# Substitutions in an antibody Fv against a SPOR domain-containing protein

The target is a SPOR domain-containing protein from Azospirillum sp. TSO22-1.

Target sequence: MPQPPAAEPAAKAEPAAGGVQAQIGTYVSDARAAAEWERLKKRLSPVLDSYDPLYVPQTRSTDGRTLWLVRVGSFASRDEATRFCDEVKAKGHPDCKPILRP

Starting Fv, numbered sequentially along each chain: VH: QVHLVQSGAEVKEPGSSVTVSCKASGGSKDDLTISWVRQAPGQGLEWMGGIIAYFGRATSAQRFQGRVTFTADESTTTVYMDLSSLRSDDTAVYYCARGEGSFDISSGTPSFDFLESWGQGTLVTVSS VL: EIVMTQSPATLSLSSGERATLSCRASRSVFKGLAWYQQKPGQAPRLLIYDASDRATGFSARFAGSGSGTEFTLTISSLQSEDSAIYYCQQDLPGRPLTFGQGTKVEIK

In silico complex, binder last:
Amino acid sequence: MPQPPAAEPAAKAEPAAGGVQAQIGTYVSDARAAAEWERLKKRLSPVLDSYDPLYVPQTRSTDGRTLWLVRVGSFASRDEATRFCDEVKAKGHPDCKPILRP
Amino acid sequence: QVHLVQSGAEVKEPGSSVTVSCKASGGSKDDLTISWVRQAPGQGLEWMGGIIAYFGRATSAQRFQGRVTFTADESTTTVYMDLSSLRSDDTAVYYCARGEGSFDISSGTPSFDFLESWGQGTLVTVSS
Amino acid sequence: EIVMTQSPATLSLSSGERATLSCRASRSVFKGLAWYQQKPGQAPRLLIYDASDRATGFSARFAGSGSGTEFTLTISSLQSEDSAIYYCQQDLPGRPLTFGQGTKVEIK
Repeated sequence: MPQPPAAEPAAKAEPAAGGVQAQIGTYVSDARAAAEWERLKKRLSPVLDSYDPLYVPQTRSTDGRTLWLVRVGSFASRDEATRFCDEVKAKGHPDCKPILRP
Repeated sequence: QVHLVQSGAEVKEPGSSVTVSCKASGGSKDDLTISWVRQAPGQGLEWMGGIIAYFGRATSAQRFQGRVTFTADESTTTVYMDLSSLRSDDTAVYYCARGEGSFDISSGTPSFDFLESWGQGTLVTVSS
Repeated sequence: EIVMTQSPATLSLSSGERATLSCRASRSVFKGLAWYQQKPGQAPRLLIYDASDRATGFSARFAGSGSGTEFTLTISSLQSEDSAIYYCQQDLPGRPLTFGQGTKVEIK
């Protein structure tokens, strides 16, 4: 009879590979992105409650300035990400897009 | 805390142009998003448009398109509103106000939010 | 354009009374609703955002509620310093900002 090991914080060996994401915002700074995530969790309740945010820097080649993307994931498919975006939009946040190649 | 200081009152002739400046202090240079709101004497508030200053991206309300331009000087953390072809019903107090902004994911068009901090206002009077 | 309609135009009450201000949107704005206070000769000041979240520096006497198309600002015990014009404003993402025409609150 195998015993479950003592509960230690599990260090995930690897991040989820290649999963579909959904982008829900594009902001001017990482501080703004984080603040907007917390605001959106409250405003869109309960749609974001089971997700953790990913804050992704994207430096524009035209001027070297960095935008901060807010993404969630991973989803098993584009259809699942699209359904998530449909829920987000139905709660009054129209800016949501599935990201197939994060 | 962001503090916004606007340029002084102006008296203008019909058909001329005006520039109102809005200098920001105490905030991040990268995170300066400014809306412009005007208020005619005894009237309510009207959003004119705004700019995400660090990225130089602006949007005008439809009724002002072709007459209003928003620009920024990054070195002085100042934004500008230029309103042309002035007429008497442009007489108003013009406010700059800072809020949160974002970009549409697909188009990159700026989107503006509620307004946390307001400048003191600039009276522009258009007369003959 | 989303039209915001406020009522009443003027609300004249005694100190200590409960003030109720209404704001209606021409289409659903969900929770994307802010309230501003403007005293004579001053710039507007953010009072409520996201329909019910109070801005820093305002007493708990101010409470916002509602969602969709119908919103209310309540001042639970009116003080003399609350005499002002109150504006609602929608901020549905991706839309031009629009304000209601204002409700003037007067102390008798």

All structures and effects described here are computed predictions rather than measurements.

## Heavy Gly56Arg

In the presence of heavy Gly56Arg, predicted binding appears diminished. Neither residue makes a lasting target contact from this CDR-H2 position, so the contacts do not explain the decline. The starting design remains the running best.

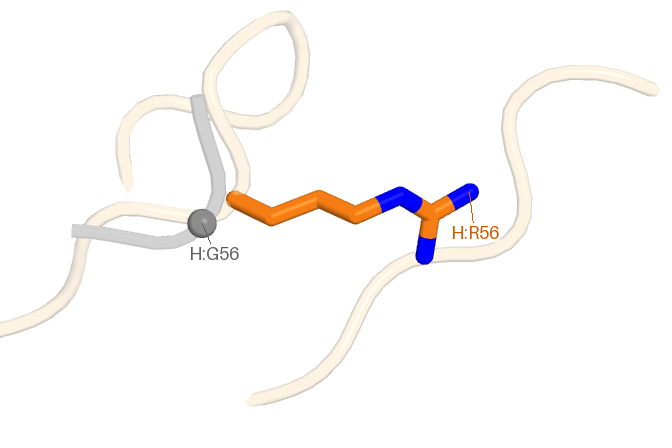
Heavy Gly56Arg, with the old residue gray, the new one orange and no target residue (blue in other close-ups) near enough to draw. These views use one predicted model apiece and draw its polar contacts as dashes; the text counts only contacts that most of the models share.

## Heavy Phe103Tyr and light Pro93Leu

This pair is predicted to compromise binding and is dropped. In CDR-H3, Phe103 lies against target Thr26 and Leu67 and shares a backbone hydrogen bond with Thr26. Tyrosine loses that bond and the close fit, which may outweigh light Leu93 reaching target His93 as well as Pro94.

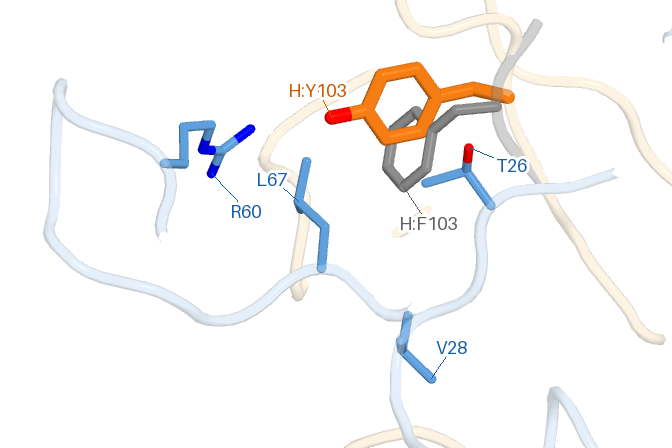
Heavy Phe103Tyr near target Thr26, Val28, Arg60 and Leu67.

## Heavy Phe103Leu and Phe114Leu

This variant is predicted to bind more tightly than the running best and replaces it. Leu103 gives up target Leu67 but keeps both the packing and the backbone bond at Thr26, while Leu114 still touches target Arg39. Nearby, heavy Tyr54 and Phe55 gain contacts with target Val28 and Tyr27, respectively. Smaller hydrophobic side chains may let the loops settle better, though neither substitution is tested alone.

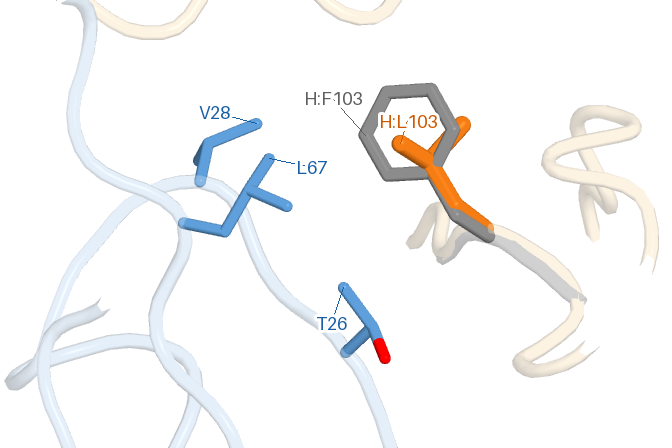
Heavy Phe103Leu near target Thr26, Val28 and Leu67.

## Heavy Asp113Thr and light Lys31Leu

These substitutions improve predicted affinity and are carried forward. Heavy Thr113 sacrifices a salt bridge to target Arg39 but removes a negative charge near target Glu36. In CDR-L1, lysine only grazes target Arg43, whereas leucine rests against Lys42 and Arg43. Those side chains have long hydrocarbon stems, which plausibly suit a nonpolar neighbor better than another positive charge.

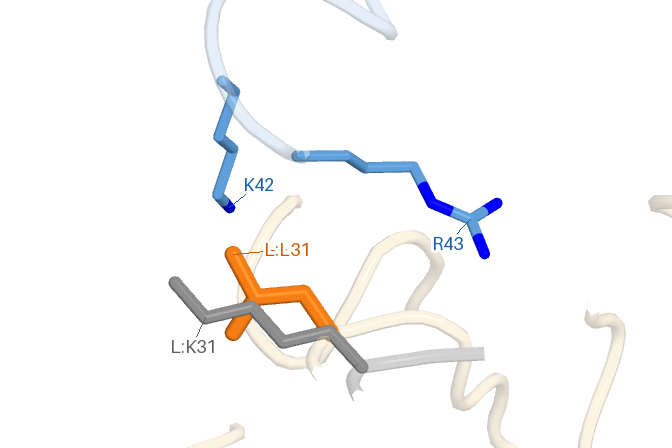
Light Lys31Leu beside target Lys42 and Arg43.

## Heavy Tyr54Arg and light Phe30Tyr

With this pair, modelled binding appears diminished, so the running best stands. In CDR-H2, Tyr54 lies against target Val28 and Arg65 and hydrogen-bonds to the Thr66 backbone. Arginine keeps only a backbone bond to Arg65 and brings like charges together. Light Tyr30 preserves phenylalanine's contacts with target Ala90, Lys91 and Gly92, making the heavy substitution the likelier cause.

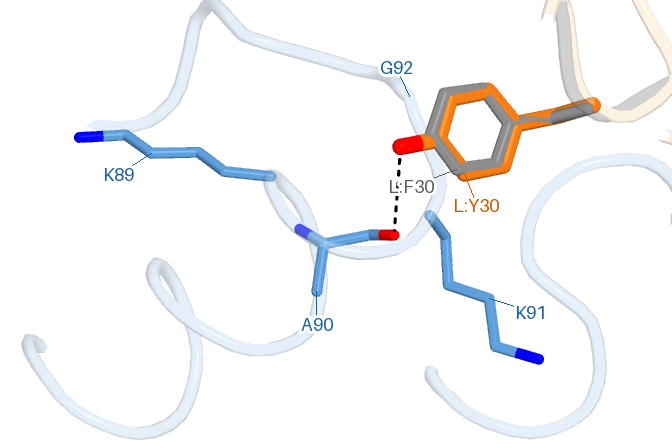
Light Phe30Tyr beside target Lys89, Ala90, Lys91 and Gly92.

## Heavy Phe55Asn

Heavy Phe55Asn is expected to compromise binding and is not kept. Phenylalanine covers target Tyr27, Val28 and Leu67, and its backbone bonds to Arg60. Asparagine merely brushes Val28 and Arg60, suggesting that a small polar side chain cannot cover this hydrophobic patch.

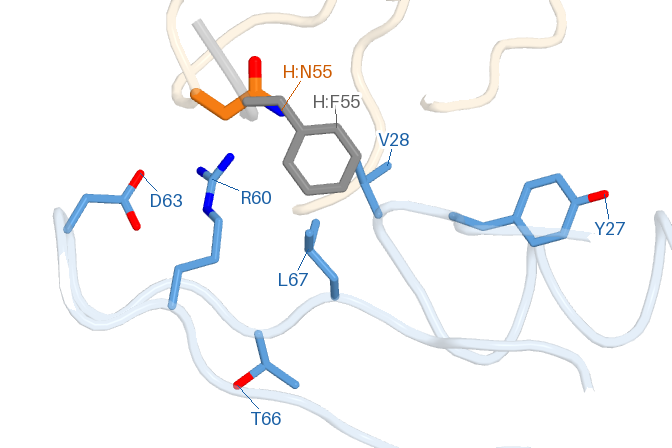
Heavy Phe55Asn near target Tyr27, Val28, Arg60 and Leu67.

## Heavy Tyr54Glu and light Pro93Ser

This variant is predicted to bind less tightly than the running best, which stays. Glutamate might seem a natural partner for target Arg65, but it forms no salt bridge and loses tyrosine's packing and its bond to target Thr66. In CDR-L3, proline and serine both make only glancing contact.

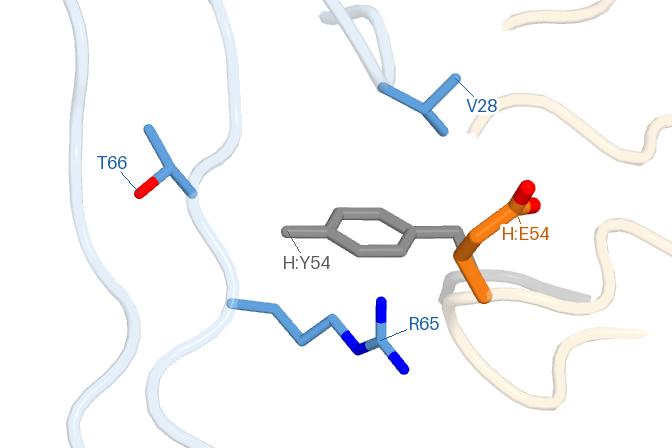
Heavy Tyr54Glu near target Val28, Arg65 and Thr66.

## Light Asp50Ile and Asp53Asn

These CDR-L2 substitutions leave predicted affinity about as it is and are not adopted. The aspartates form salt bridges with target Arg39, Lys42 and Arg43. Ile50 instead lies against all three, while Asn53 hardly reaches Lys42. That packing, with a new bridge from heavy Glu100 to Arg39, may offset the lost charge pairs.

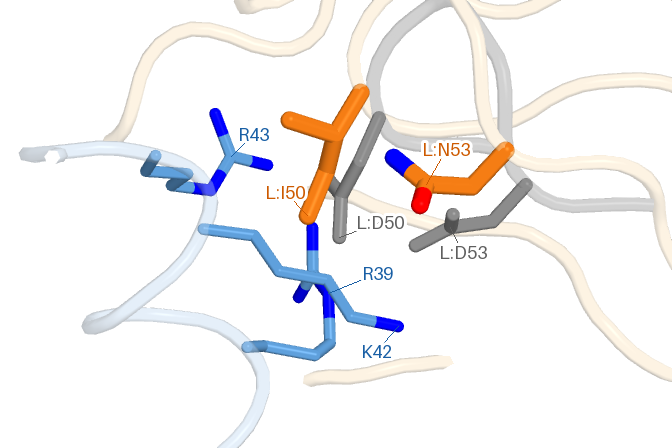
Light Asp50Ile and Asp53Asn beside target Arg39, Lys42 and Arg43.

## Heavy Tyr54Gly and Phe55Tyr

In the presence of this pair, predicted binding is greatly diminished, and the running best holds. Glycine retains only the backbone bond to target Arg65. Tyr55 touches target Arg60 and Leu67 but leaves Tyr27 and Val28. Neither position now covers Val28, which may contribute to the size of the drop.

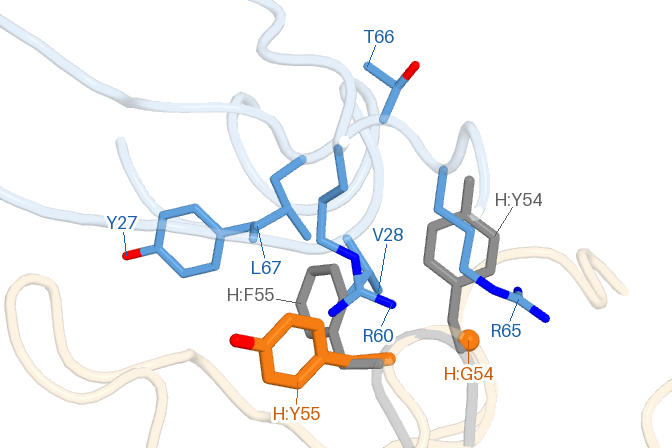
Heavy Tyr54Gly and Phe55Tyr near target Tyr27, Val28, Arg65 and Leu67.

## Heavy Tyr54Gln and Arg98Lys

The model suggests these substitutions compromise binding, so both are discarded. Glutamine also loses tyrosine's packing against target Val28 and Arg65, and heavy Phe55 slips off target Tyr27. Lys98, like the arginine it replaces, leaves a positive charge close to target Arg32.

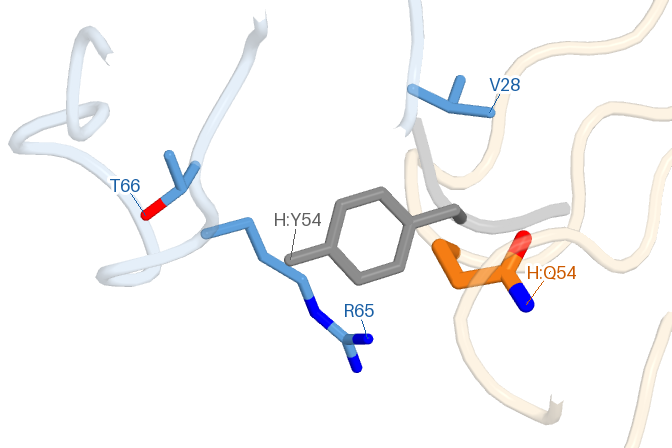
Heavy Tyr54Gln near target Val28, Arg65 and Thr66.

## Heavy Arg57Tyr and Gly99Trp

This variant is predicted to bind far less tightly than the running best and is set aside. Tyr57 removes a like charge near target Arg60 but makes no lasting contact, and Trp99 keeps glycine's backbone bond to target Arg32. The contacts explain little here, although tryptophan could strain CDR-H3, where heavy Ile105 loses its packing against target Asp95.

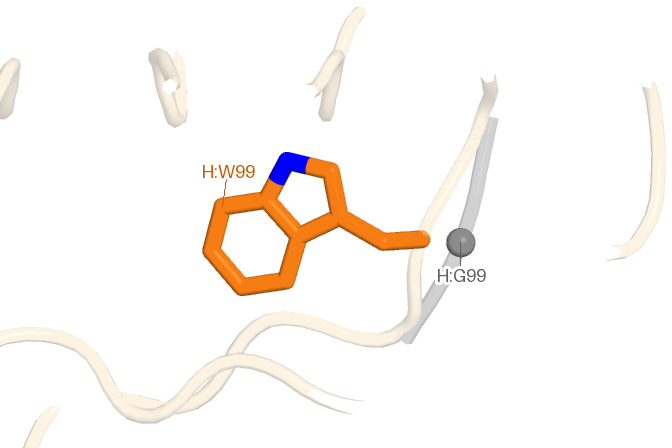
Heavy Gly99Trp, with no target residue near enough to draw.

## Light Asp91Phe

Light Asp91Phe improves predicted affinity and joins the running best. In CDR-L3, aspartate bridges to target Arg39 and Arg43, whereas phenylalanine lies against Arg43, a typical pairing of an aromatic ring with arginine. Heavy Glu100 shifts from target Arg32 to bridge Arg39 and Arg43, and heavy Thr33 engages Arg32. The gain may thus come from adding packing while another acid takes over the charge pairs.

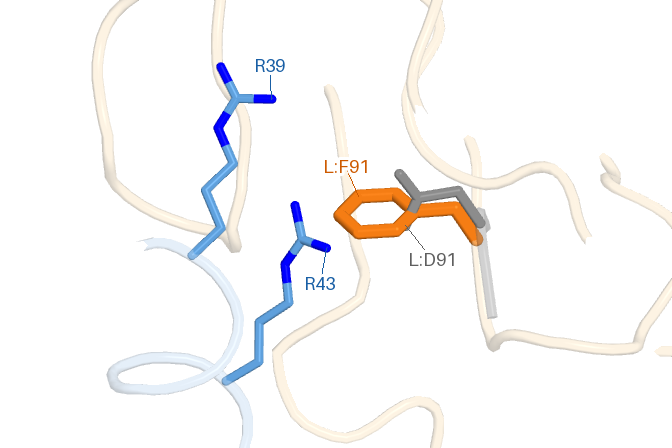
Light Asp91Phe beside target Arg39 and Arg43.

## Heavy Gly56Arg and Glu100Gly

With these substitutions, computed binding appears diminished, and neither is kept. This time Arg56 forms a salt bridge with target Asp63, though it also approaches the positive Arg65. Gly100 forfeits the bridges to target Arg39 and Arg43, and heavy Thr33 releases target Arg32. Since Gly56Arg also scores worse alone in the starting design, either substitution could contribute.

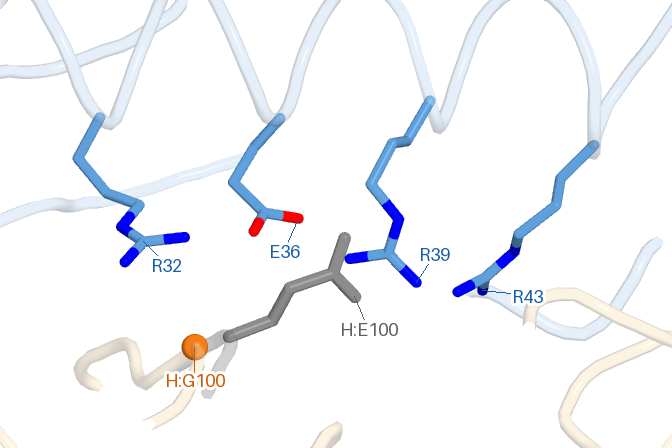
Heavy Glu100Gly near target Arg32, Glu36, Arg39 and Arg43.

## Heavy Tyr54His and Asp104Asn

This pair is predicted to compromise binding, leaving the running best unchanged. Histidine keeps tyrosine's contacts and adds a hydrogen bond to target Arg65, while Asn104 trades a like-charge approach to target Asp95 for a hydrogen bond. These local changes do not explain the result. Losses elsewhere may, as heavy Thr33 leaves target Arg32 and heavy Glu100 loses target Arg43.

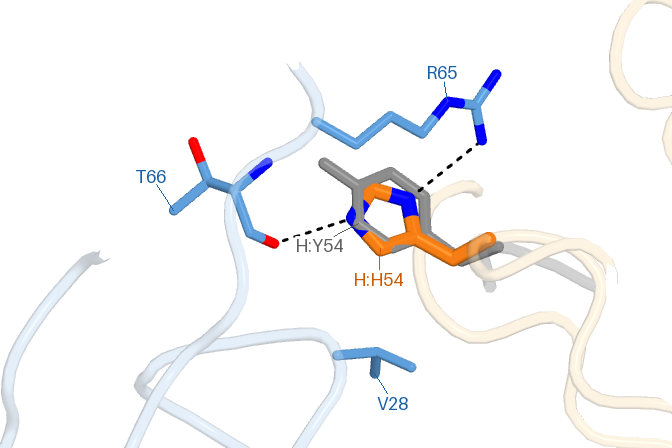
Heavy Tyr54His near target Val28, Arg65 and Thr66.

## Heavy Ile105Leu and Leu114Pro

This variant is expected to bind far less tightly than the running best and is dropped. Ile105 nestles against target Gln23, Asp95 and Lys97, with a backbone bond to Asp95. Leucine abandons that site for target Thr26 and Leu67. Position 114 has little contact before or after, but proline may reshape CDR-H3.

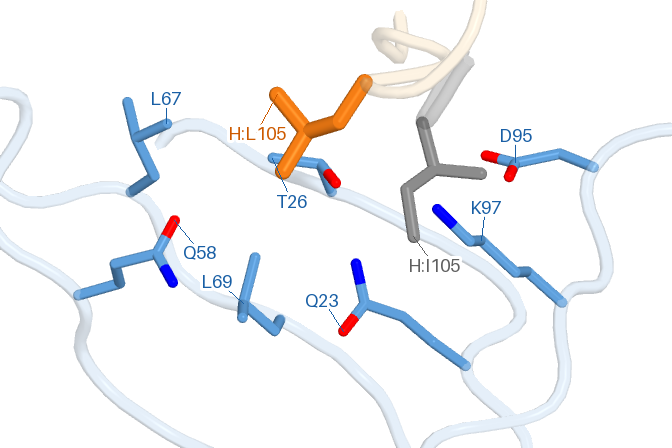
Heavy Ile105Leu near target Gln23, Thr26, Leu67, Asp95 and Lys97.

## Heavy Glu100Gly and Ile105Leu

These substitutions sharply weaken predicted affinity and are not carried forward. Here Leu105 stays by target Gln23 and Asp95, touching Cys96 instead of Lys97, while Gly100 again loses both salt bridges. Both Leu105 variants lose Lys97 and fall steeply, which hints that isoleucine's shape matters, though neither isolates it.

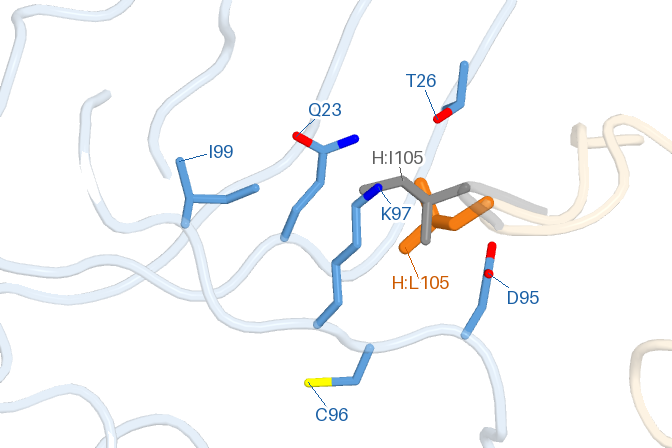
Heavy Ile105Leu near target Gln23, Asp95, Cys96 and Lys97.

## Heavy Thr33Arg and light Pro93Glu

In the presence of this pair, predicted binding is greatly diminished, so the running best stays. In CDR-H1, Thr33 hydrogen-bonds to target Arg32. Arginine puts a like charge there instead, and repulsion may be why heavy Asp31 and Gly99 also lose their bonds to Arg32. Light Glu93 touches target His93 in place of proline's contact with Pro94.

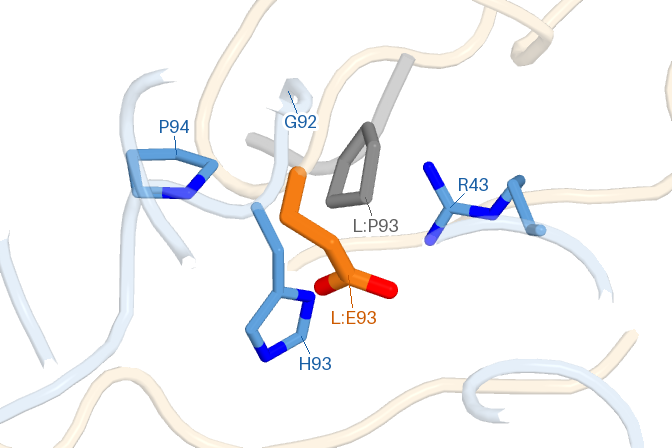
Light Pro93Glu near target Arg43, Gly92, His93 and Pro94.

## The final design and what the target favors

The best design carries heavy Phe103Leu, Asp113Thr and Phe114Leu with light Lys31Leu and Asp91Phe. It is predicted to bind far better than the start, with a confidently modelled interface.

Final Fv: VH: QVHLVQSGAEVKEPGSSVTVSCKASGGSKDDLTISWVRQAPGQGLEWMGGIIAYFGRATSAQRFQGRVTFTADESTTTVYMDLSSLRSDDTAVYYCARGEGSLDISSGTPSFTLLESWGQGTLVTVSS VL: EIVMTQSPATLSLSSGERATLSCRASRSVFLGLAWYQQKPGQAPRLLIYDASDRATGFSARFAGSGSGTEFTLTISSLQSEDSAIYYCQQFLPGRPLTFGQGTKVEIK

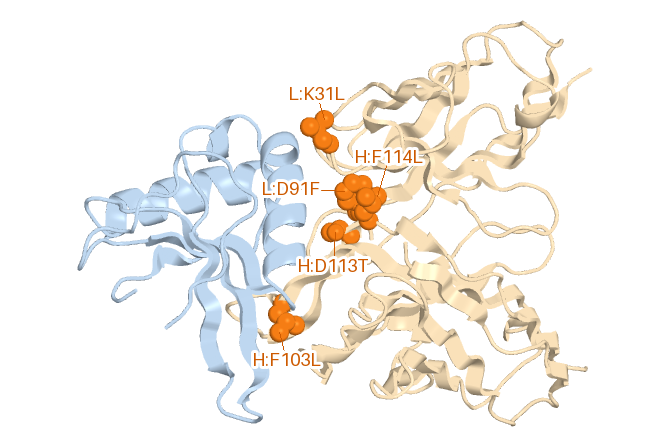
The final complex, with the target pale blue, the binder pale orange and the substituted side chains as orange spheres.

The predictions favor a mixture of packing and charge pairing at target Arg39, Lys42 and Arg43: leucine at light 31 and phenylalanine at light 91, with heavy Glu100 supplying salt bridges. Light Asp50 and Asp53 add further bridges but appear replaceable as a pair. Target Arg32 suits acidic and small polar partners, such as heavy Asp31 and Thr33.

Around target Tyr27, Val28, Arg65 and Leu67, the predictions favor the aromatic pair of heavy Tyr54 and Phe55. In CDR-H3, they favor leucine at 103, with its backbone bonded to target Thr26, and isoleucine at 105 against target Gln23, Asp95 and Lys97. Light Phe30 and Pro93 cover the target stretch from Ala90 to Pro94.

They argue against new arginines at heavy 33, 54 or 56, against removing the rings at heavy 54 and 55, and against tryptophan at heavy 99 or proline at heavy 114. Most of these warnings come from paired substitutions, so the blame on any one position remains tentative.